# Edits on a Three-Helix Minibinder for a HIT-like Protein

Target, HIT-like protein from Kickxellaceae: MPSTELAGSHSAAQTLPDELVSQKQPGREGVTRQFTWPEVKKVVAANRLELLGRVTPKELAYREDMRQIREKYGSVVNYIRNVKLADFIADDLAEHLMILNDYPYALPEDAAHYIVWSKKTLTPGIVPDPAVREIIVTRLDELIGQGKYEWVWFVNPLHLQSIPEVVHGHLIVQRL

Starting binder, a 73-residue minibinder: MDEEDWDDAKQDIKPQIREKLGISYDAFYRKFLAAAGLSENPPNDQAKELLRKMLDYAAERGIDVSRIRAALR

Backbone model:
Amino acid sequence: MPSTELAGSHSAAQTLPDELVSQKQPGREGVTRQFTWPEVKKVVAANRLELLGRVTPKELAYREDMRQIREKYGSVVNYIRNVKLADFIADDLAEHLMILNDYPYALPEDAAHYIVWSKKTLTPGIVPDPAVREIIVTRLDELIGQGKYEWVWFVNPLHLQSIPEVVHGHLIVQRL
Amino acid sequence: MDEEDWDDAKQDIKPQIREKLGISYDAFYRKFLAAAGLSENPPNDQAKELLRKMLDYAAERGIDVSRIRAALR
């Protein structure tokens, strides 16, 4: 059976293996290697979201792209609202938009990183709101097939967000 | 357009926190979260208040918080 709730937020241990904690070195941009799927699940279940990230070359590329976007559009928020999400924002019937992250974290090859953009507030944490859960499952059943994937969800707390002005959550999906 | 980008301001303060306080930005935030008795993932308005208190403490310790205060809106 597919597991649509793989995050163990209610009973998650705060202790993680030293190998996972050491991937994020102080004073270094990004992480040193791709996470395995069990590692992603453990990190999310432990609510140690700060341990997730892009491998260093991808993190540096992301930061350079953000610098260029700020130069061209005045801010990343302007770019997101007026370019990337313009059609979504203009569509009065759409409340959520699930699309691939342009700048995914360091994940296994058969995992995908989506962003779920929302016109409504999302609850920070690792449990999706019911409406968001329904969108996720409906879309993943269509894209991959019932029983053929696992997923985790999180909305970063403010101190971890990069773009707090535009409401979004993270969905990481592993094909089985 | 905002005067300071939130993400850039965070990157500016992180090495200062490590240097002056000997802990990571996230560990520093988590100490204030625990002391406040808030949920682990508070709503943004509560997180903003917590961050303001954290930054006040950092300023007393010689950390330059001007950029991140400007970004925290």
């Amino acid at each position: 059976m597919p597991s649509t709730e793989l995050a163990g937020s209610h009973s998650a241990a705060q202790t993680l293996p030293d190998e996972l904690v050491s991937q994020k070195q102080p004073g270094r941009e990004g992480v040193t290697r791709q996470f395995t799927w069990p590692e992603v699940k453990k990190v999310v279940a432990a609510n140690r979201l700060e341990l997730l990230g892009r491998v260093t070359p991808k993190e540096l590329a992301y930061r350079e792209d953000m610098r260029q976007i700020r130069e061209k559009y005045g801010s990343v928020v302007n770019y997101i609202r007026n370019v990337k999400l313009a059609d979504f924002i203009a569509d009065d019937l759409a409340e959520h938009l699930m699309i691939l992250n342009d700048y995914p974290y360091a994940l296994p090859e058969d995992a995908a990183h989506y962003i779920v953009w929302s016109k409504k507030t999302l609850t920070p944490g690792i449990v999706p709101d019911p409406a968001v859960r329904e969108i996720i499952v409906t879309r993943l059943d269509e894209l991959i097939g019932q029983g053929k994937y696992e997923w985790v969800w999180f909305v970063n707390p403010l101190h971890l967000q990069s773009i707090p002005e535009v409401v979004h959550g993270h969905l990481i999906v592993q094909r089985l | 357009m905002d005067e300071e980008d939130w993400d850039d301001a965070k990157q500016d303060i992180k090495p200062q926190i490590r240097e002056k306080l000997g802990i990571s930005y996230d560990a520093f935030y988590r100490k204030f979260l625990a002391a406040a008795g808030l949920s682990e993932n508070p709503p943004n308005d509560q997180a903003k208040e917590l961050l303001r208190k954290m930054l006040d403490y950092a300023a007393e310790r010689g950390i330059d918080v001007s950029r991140i205060r400007a970004a925290l809106r």

Every structure and every outcome below was computed, not measured at the bench.

## Arg30Gln with Asn44Val

Would Arg30Gln and Asn44Val together strengthen how the binder grips the target?

No, the pair is predicted to weaken the grip. In the parent sequence, Arg30 on the binder's second helix forms a salt bridge with the target's Glu50 and hydrogen-bonds to the target's backbone at Asn47, though it also sits near the like-charged Arg48. Asn44, on the third helix, hydrogen-bonds to the target's Gln161. The variant's modelled placement is too uncertain to read new contacts. A plausible reason is lost polarity: Gln has no charge to offer Glu50, and Val cannot hydrogen-bond through its side chain. The two effects cannot be separated here, and the parent sequence stays as it was.

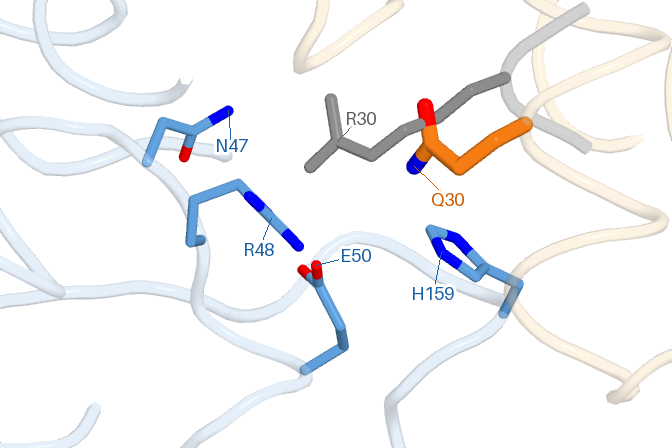
Close-up of Arg30Gln, with the old side chain in gray, the new one in orange and the target's Asn47, Arg48, Glu50 and His159 in blue. These views use one predicted model apiece and draw its polar contacts as dashes; the description keeps to bonds found in a majority of the models.

## Asp8Glu with Asn44Leu and Leu50Met

What do Asp8Glu, Asn44Leu and Leu50Met, made together, do to the strength of the complex?

They weaken it by a large margin, according to the prediction. Asp8, on the first helix, pairs its negative charge with the target's Arg70. Asn44 holds its hydrogen bond to the target's Gln161, while Leu50 has no steady contact with the target. Again the model cannot place the variant reliably. Glu keeps the acid at position 8, so charge loss there is not the explanation; Leu at 44 does give up a polar side chain, which may contribute. Which edit does the most harm remains open, and none is kept.

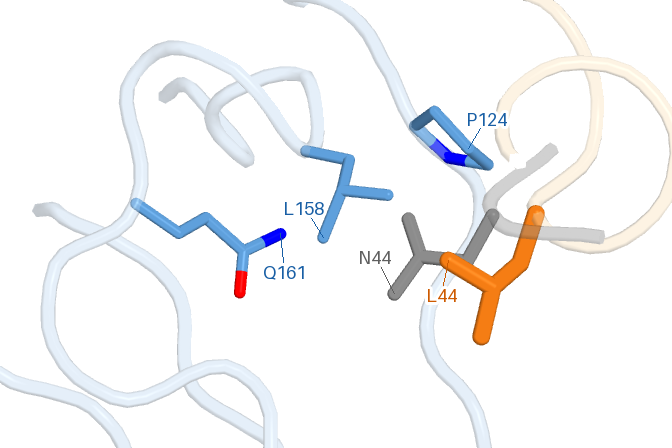
Close-up of Asn44Leu, with the target's Pro124, Leu158 and Gln161.

## Asp8Thr with Asp26Arg

Tag the variant carrying Asp8Thr and Asp26Arg with one of: better, worse, tie.

Worse, and by a lot, in the computed ranking. Asp8 has its salt bridge with the target's Arg70. Asp26, on the second helix, hydrogen-bonds to the target's His159 but also lies against Glu50, a like charge. Arg26 might look like a remedy for that repulsion, yet any such benefit does not rescue the pair. Thr8 is uncharged and cannot keep the salt bridge with Arg70, which is a likely part of the loss. With no dependable placement and two edits at once, the blame cannot be divided. The parent sequence is unchanged.

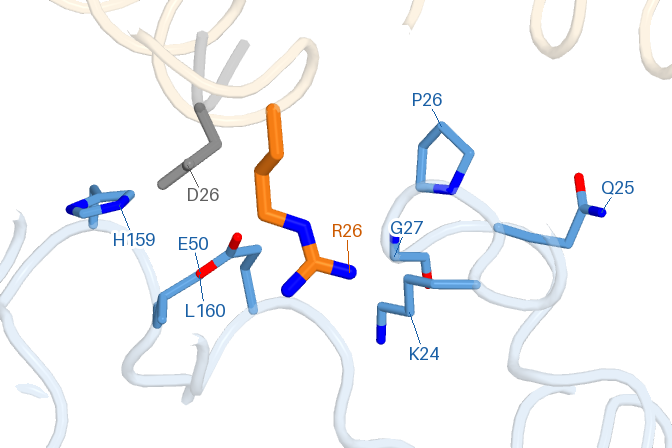
Close-up of Asp26Arg, with target residues including Glu50, His159 and Leu160.

## Asn44Leu

Before I put Asn44Leu on the order sheet, tell me: does it hurt binding to the target?

Yes, binding is predicted to suffer. This time the edit stands alone, so the result belongs to position 44. Asn44 hydrogen-bonds to the target's Gln161; Leu44 loses that bond and rests against the target's Leu158 instead. The new contact is greasy against greasy, normally a reasonable match, but it apparently does not repay the lost polar one. Asn44 stays.

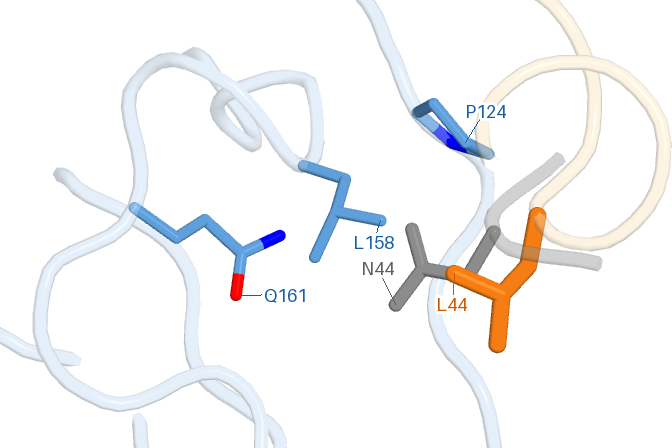
Close-up of Asn44Leu on its own, with the target's Pro124, Leu158 and Gln161.

## Gln11Tyr with Phe32His and Asn44Leu

Could you be kind and say whether, after Gln11Tyr, Phe32His and Asn44Leu, the binder attaches to the target better than before?

No, it is expected to attach less well. Gln11, on the first helix, lies against the target's Arg63. Tyr11 keeps that contact and adds a hydrogen bond to the target's Glu59, which looks like a gain. Phe32 has no steady contact with the target, and neither does His32. Leu44 again trades the bond to Gln161 for packing against Leu158. Since Asn44Leu is predicted to weaken binding by itself, it may account for the result, leaving Tyr11 and His32 unjudged. All three edits are dropped.

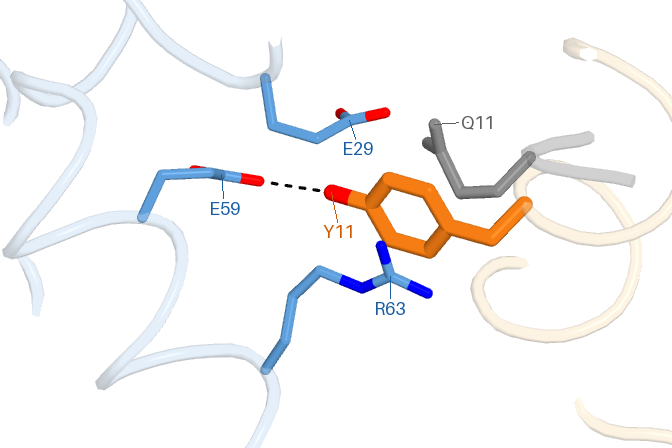
Close-up of Gln11Tyr, with the target's Glu29, Glu59 and Arg63.

## Asp2Asn with Asp8Glu and Gln11Tyr

Would Asp2Asn, Asp8Glu and Gln11Tyr together strengthen how the binder grips the target?

Yes, the trio is predicted to strengthen binding. Position 2, in the leading loop, has no steady contact with the target before or after. Glu8 preserves both the packing and the salt bridge with the target's Arg70. Tyr11 still lies against Arg63 and now hydrogen-bonds to it as well. The larger, aromatic side chain with its polar hydroxyl may be what helps, but the three edits arrive together and none can claim the credit. All three are carried forward: the parent sequence now has Asn2, Glu8 and Tyr11.

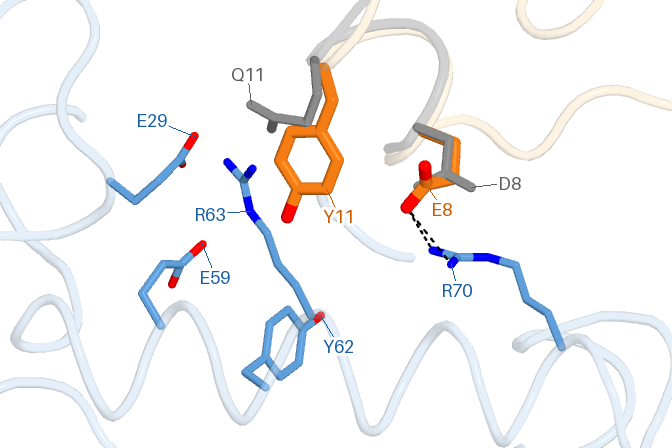
Close-up of Gln11Tyr and Asp8Glu, with the target's Glu29, Glu59, Tyr62, Arg63 and Arg70.

## Glu3Ser

What does Glu3Ser do to the strength of the complex?

Nothing notable, by the prediction. Residue 3 of the binder, in the leading loop, makes no steady contact with the target as Glu or as Ser, which fits a neutral result. Tyr11's hydrogen bond to the target's Arg63 disappears from the model, yet the ranking hardly moves, so that single bond is probably not decisive. Glu3 is retained.

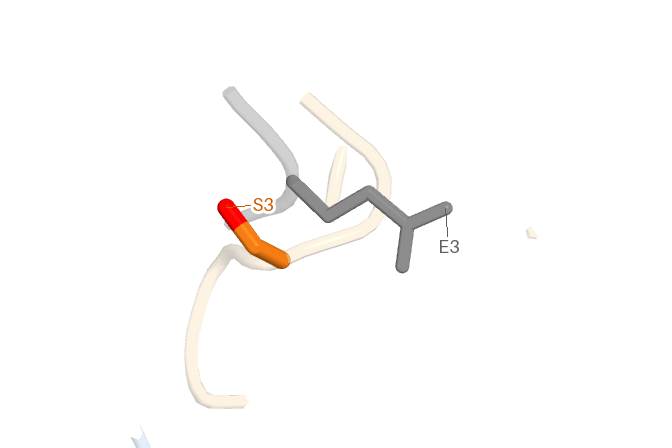
Close-up of Glu3Ser, where no target residue is close enough to be drawn.

## Lys31Glu

Tag the Lys31Glu variant with one of: better, worse, tie.

Worse, and the predicted drop is large. Lys31, on the second helix, lies against Leu6 in the target's leading segment. The variant has no reliable placement, so Glu31's own contacts are unknown. The edit reverses the side chain's charge, which may matter, but one contact with a nonpolar Leu does not explain so big a loss. Lys31 remains in the parent sequence.

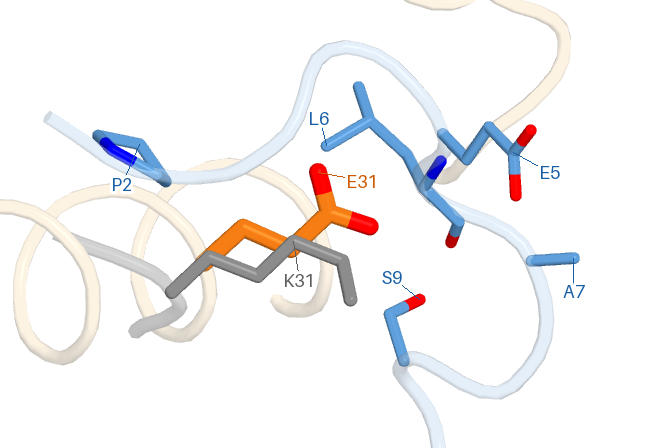
Close-up of Lys31Glu, the variant laid onto the earlier design's pose, with target residues including Glu5 and Leu6.

## Glu8Phe

Before I put Glu8Phe on the order sheet, tell me: does it hurt binding to the target?

Yes, binding is predicted to suffer badly. Glu8 has a salt bridge with the target's Arg70. Phe8 finds no steady contact at all, and the binder settles in a different pose. The natural inference is that an uncharged ring cannot replace an acid facing Arg70. Because this is a single edit, the loss can be assigned to position 8, and Glu8 stays.

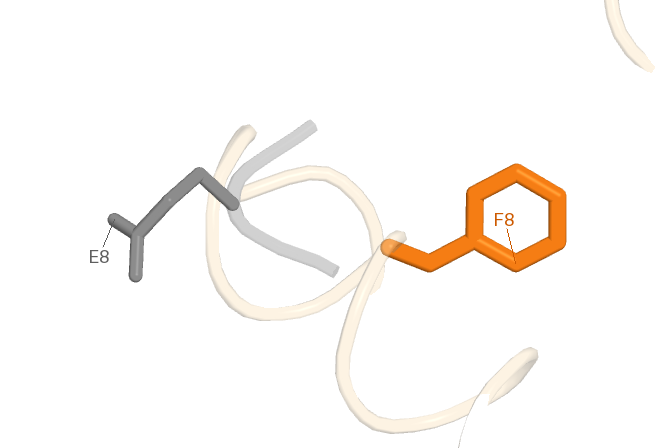
Close-up of Glu8Phe, the old binder laid onto the new pose, with no target residue close enough to be drawn.

## Pro42Leu with Asn44Leu

Could you say whether, after Pro42Leu and Asn44Leu, the binder attaches to the target better than before?

No, it is predicted to attach much less well. Pro42, in the loop before the third helix, makes only slight contact with the target's Pro124, and Leu42 does no more. In the current parent sequence Asn44 touches Pro124, Leu158 and Gln161 only lightly; Leu44 packs more firmly against Leu158. The pose also shifts, and hydrogen bonds from Tyr11 to Arg63 and from Asp26 to His159 are lost. Those losses may outweigh the added greasy contact, though the share due to each edit is unknown. Neither is kept.

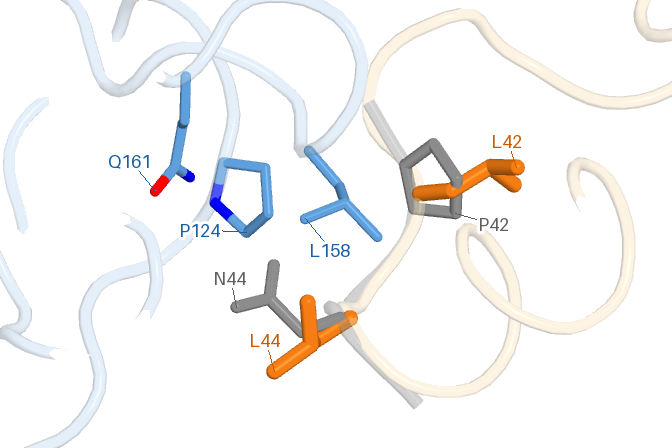
Close-up of Asn44Leu and Pro42Leu, with the target's Pro124, Leu158 and Gln161.

## Ala27Glu with Arg73Gln

Would Ala27Glu and Arg73Gln together strengthen how the binder grips the target?

No, predicted binding stays roughly where it was. Position 27 is on the second helix and position 73 is the binder's last residue; neither has a steady contact with the target before or after, which suits a neutral outcome. Asp26 does lose its hydrogen bond to the target's His159, but it also moves out of its uncomfortable closeness to Glu50, and the two changes may offset each other. The parent sequence is left alone.

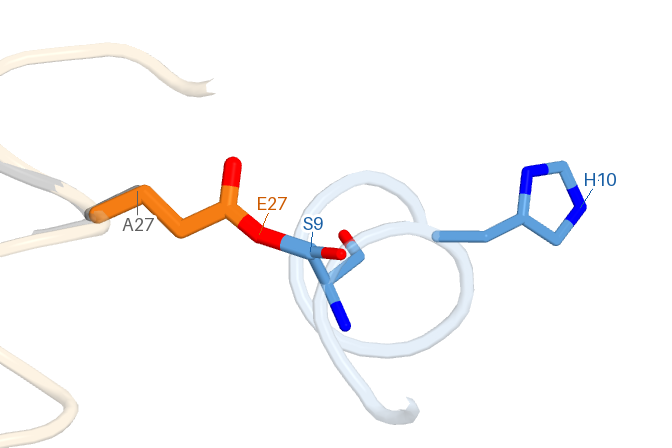
Close-up of Ala27Glu, with the target's Ser9 and His10.

## Phe32His with Asn44Leu

What do Phe32His and Asn44Leu together do to the strength of the complex?

They weaken it greatly, the model predicts. Neither Phe32 nor His32 steadily touches the target. Leu44 gains packing against the target's Leu158, and Tyr11 exchanges its hydrogen bond to Arg63 for one to Glu59. Meanwhile Tyr25 loses its bond to the target's backbone at His159, and Asn41 loses its bond to Asn47. The likely lesson is that extra nonpolar contact at 44 does not make up for polar contacts lost elsewhere. How much His32 contributes is unclear, and both edits are discarded.

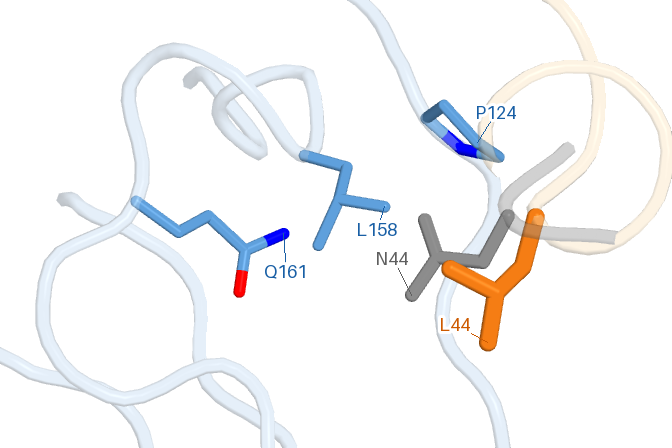
Close-up of Asn44Leu, with the target's Pro124, Leu158 and Gln161.

## Asp5Glu with Tyr57Glu

Tag the variant carrying Asp5Glu and Tyr57Glu with one of: better, worse, tie.

Better, in the computed ranking. Asp5, in the leading loop, has a salt bridge with the target's Arg70. Glu5 is no longer modelled in that salt bridge but still lies against Arg70, reaches Ser75 and Val76, and hydrogen-bonds to the target's backbone at Val76 and Val77. Glu is longer than Asp, which may allow the wider reach. Tyr57, on the third helix, gives up its contact with the target's Thr4, and Glu57 touches nothing steadily. The pose shifts too, with Tyr11 now bonded to Glu59 instead of Arg63. Credit cannot be split, but both edits are carried forward.

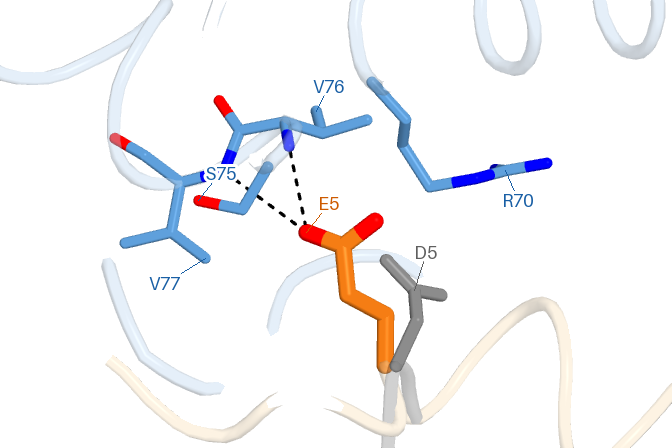
Close-up of Asp5Glu, with the target's Arg70, Ser75, Val76 and Val77.

## Tyr11Asp with Tyr29His and Arg30Tyr

Before I put Tyr11Asp, Tyr29His and Arg30Tyr on the order sheet, tell me: do they hurt binding to the target?

Yes, binding is predicted to suffer severely. Tyr11 hydrogen-bonds to the target's Glu59 and packs against Arg63; Tyr29 lies on His159; Arg30 has its salt bridge with Glu50. Asp11 would bring a negative charge toward Glu59, and Tyr30 has no positive charge for Glu50, so electrostatics probably play a part. The variant cannot be placed with confidence, and the three edits cannot be untangled. The parent sequence holds.

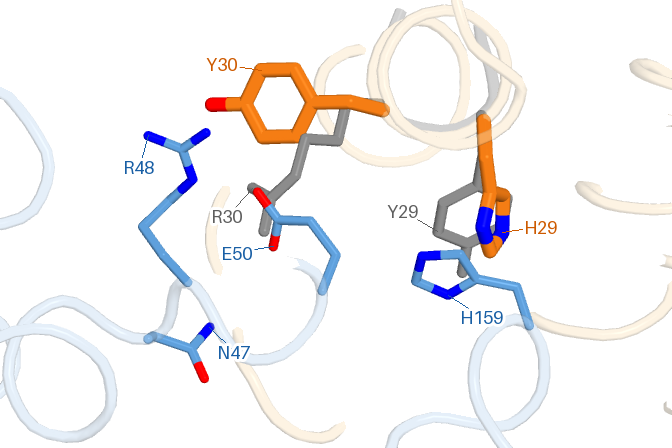
Close-up of Arg30Tyr and Tyr29His, the variant laid onto the earlier design's pose, with the target's Asn47, Arg48, Glu50 and His159.

## Glu5Gly

Could you say whether, after Glu5Gly, the binder attaches to the target better than before?

No, it is expected to attach less well. Glu5 packs against the target's Arg70, Ser75 and Val76 and hydrogen-bonds to the backbone at Val76 and Val77. Gly5 keeps none of this, presumably because it has no side chain to make the contacts. Asn44's bond to Gln161 also drops out. As a lone edit, this shows that the side chain at position 5 matters in the model, and Glu5 is kept.

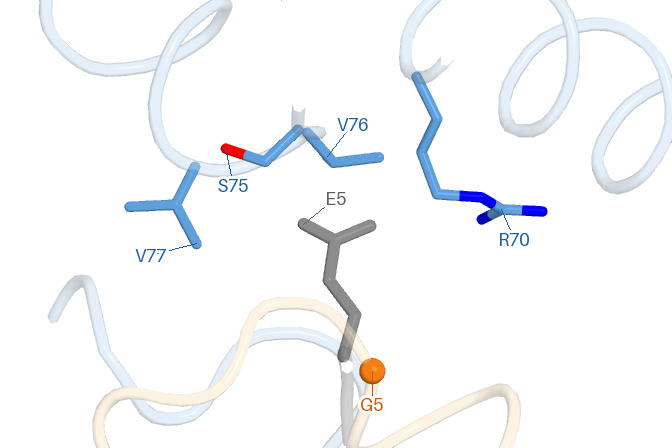
Close-up of Glu5Gly, with the target's Arg70, Ser75, Val76 and Val77.

## Asp7Asn with Lys10Gln and Tyr25His

Would Asp7Asn, Lys10Gln and Tyr25His together strengthen how the binder grips the target?

No, they are predicted to weaken the grip greatly. Asn7 still packs against the target's Ser162 but loses the hydrogen bond Asp7 made to it. Lys10 bonds to the target's backbone at Leu160 and Gln161; Gln10 keeps only the one at Gln161. His25 still lies on His159 but loses Tyr25's bond to the backbone there. Met1 gains contacts with Leu158 and Pro164, which evidently do not compensate. The thinning of polar contacts is a likely cause, shared among the edits in unknown proportion. None is retained.

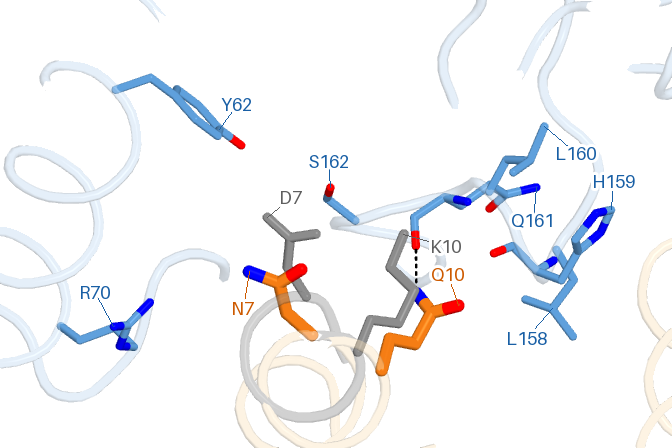
Close-up of Lys10Gln and Asp7Asn, with target residues including Arg70, Leu160, Gln161 and Ser162.

## Lys10His

What does Lys10His do to the strength of the complex?

It weakens it, by the prediction. Lys10's side chain hydrogen-bonds to the target's backbone at Leu160 and Gln161, whereas His10 merely grazes His159. His is shorter than Lys, so it may fail to reach the same partners. Tyr25's bond to the backbone at His159 and Asn44's bond to Gln161 go as well. With only one edit made, the result traces to position 10, and Lys10 stays.

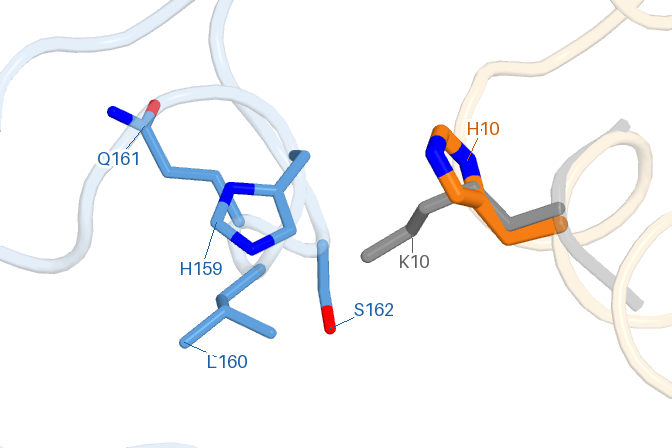
Close-up of Lys10His, with the target's His159, Leu160, Gln161 and Ser162.

## Arg30Lys

Tag the Arg30Lys variant with one of: better, worse, tie.

Better, again as a prediction. Lys30 keeps the positive charge and the salt bridge with the target's Glu50, and it still sits near the like-charged Arg48. It loses Arg30's hydrogen bond to the backbone at Asn47. Keeping the charge explains why the edit is tolerated; the listed contacts do not show why it improves on Arg. Lys30 is carried forward.

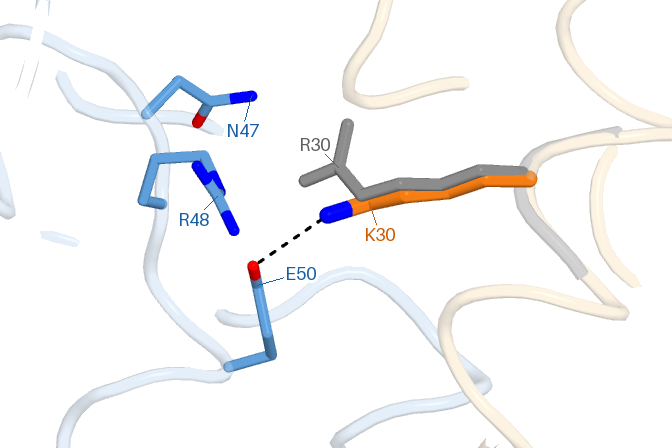
Close-up of Arg30Lys, with the target's Asn47, Arg48 and Glu50.

## The overall best

The best design is this last variant. It differs from the start by Asp2Asn, Asp5Glu, Asp8Glu, Gln11Tyr, Arg30Lys and Tyr57Glu, and is predicted to bind far better than the starting sequence.

Final binder: MNEEEWDEAKYDIKPQIREKLGISYDAFYKKFLAAAGLSENPPNDQAKELLRKMLDEAAERGIDVSRIRAALR

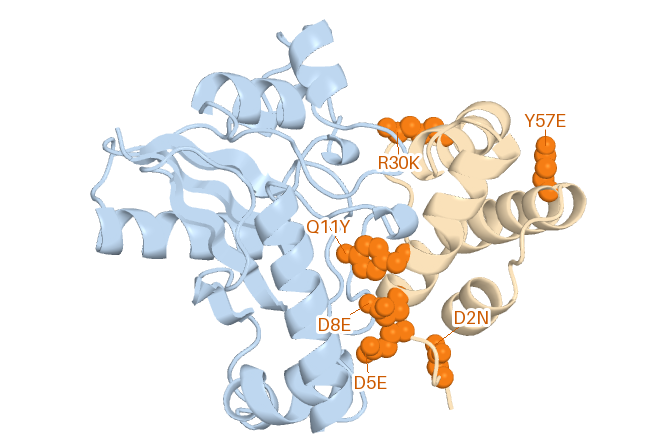
The whole final complex, target in pale blue and binder in pale orange, with the side chains that differ from the start shown as orange spheres.

## What this target wants from a binder

The predictions favor a first helix rich in charged and polar side chains. Position 8 wants an acid facing the target's Arg70: Phe there is strongly disfavored, and Glu sits in every later best design, though its edge over Asp was never isolated. Position 5 wants a side chain that reaches Arg70 and the stretch from Ser75 to Val77; Glu does this, and Gly loses it. Position 10 wants Lys, bonded to the target's backbone around Leu160 and Gln161. Tyr at 11 looks favorable beside Glu59 and Arg63, but it was only ever tested in company.

On the second helix, position 30 wants a positive charge for Glu50, with Lys predicted to beat Arg. Tyr25 and Tyr29 lie on His159 and seem worth keeping, though their replacements were tried only alongside other edits. Lys31 should not become Glu, even if the reason is unclear.

On the third helix, position 44 favors polar Asn near Gln161. Leu packs well on Leu158, yet it is predicted to be worse alone and appears in no improved combination. Ala47, Lys48 and Leu51 already cover Leu158, though none of them was varied.

What to avoid, then, is trading a polar or charged partner for bulk or grease. Positions without steady contact, such as 3, are predicted to be more forgiving, but they offer little to gain.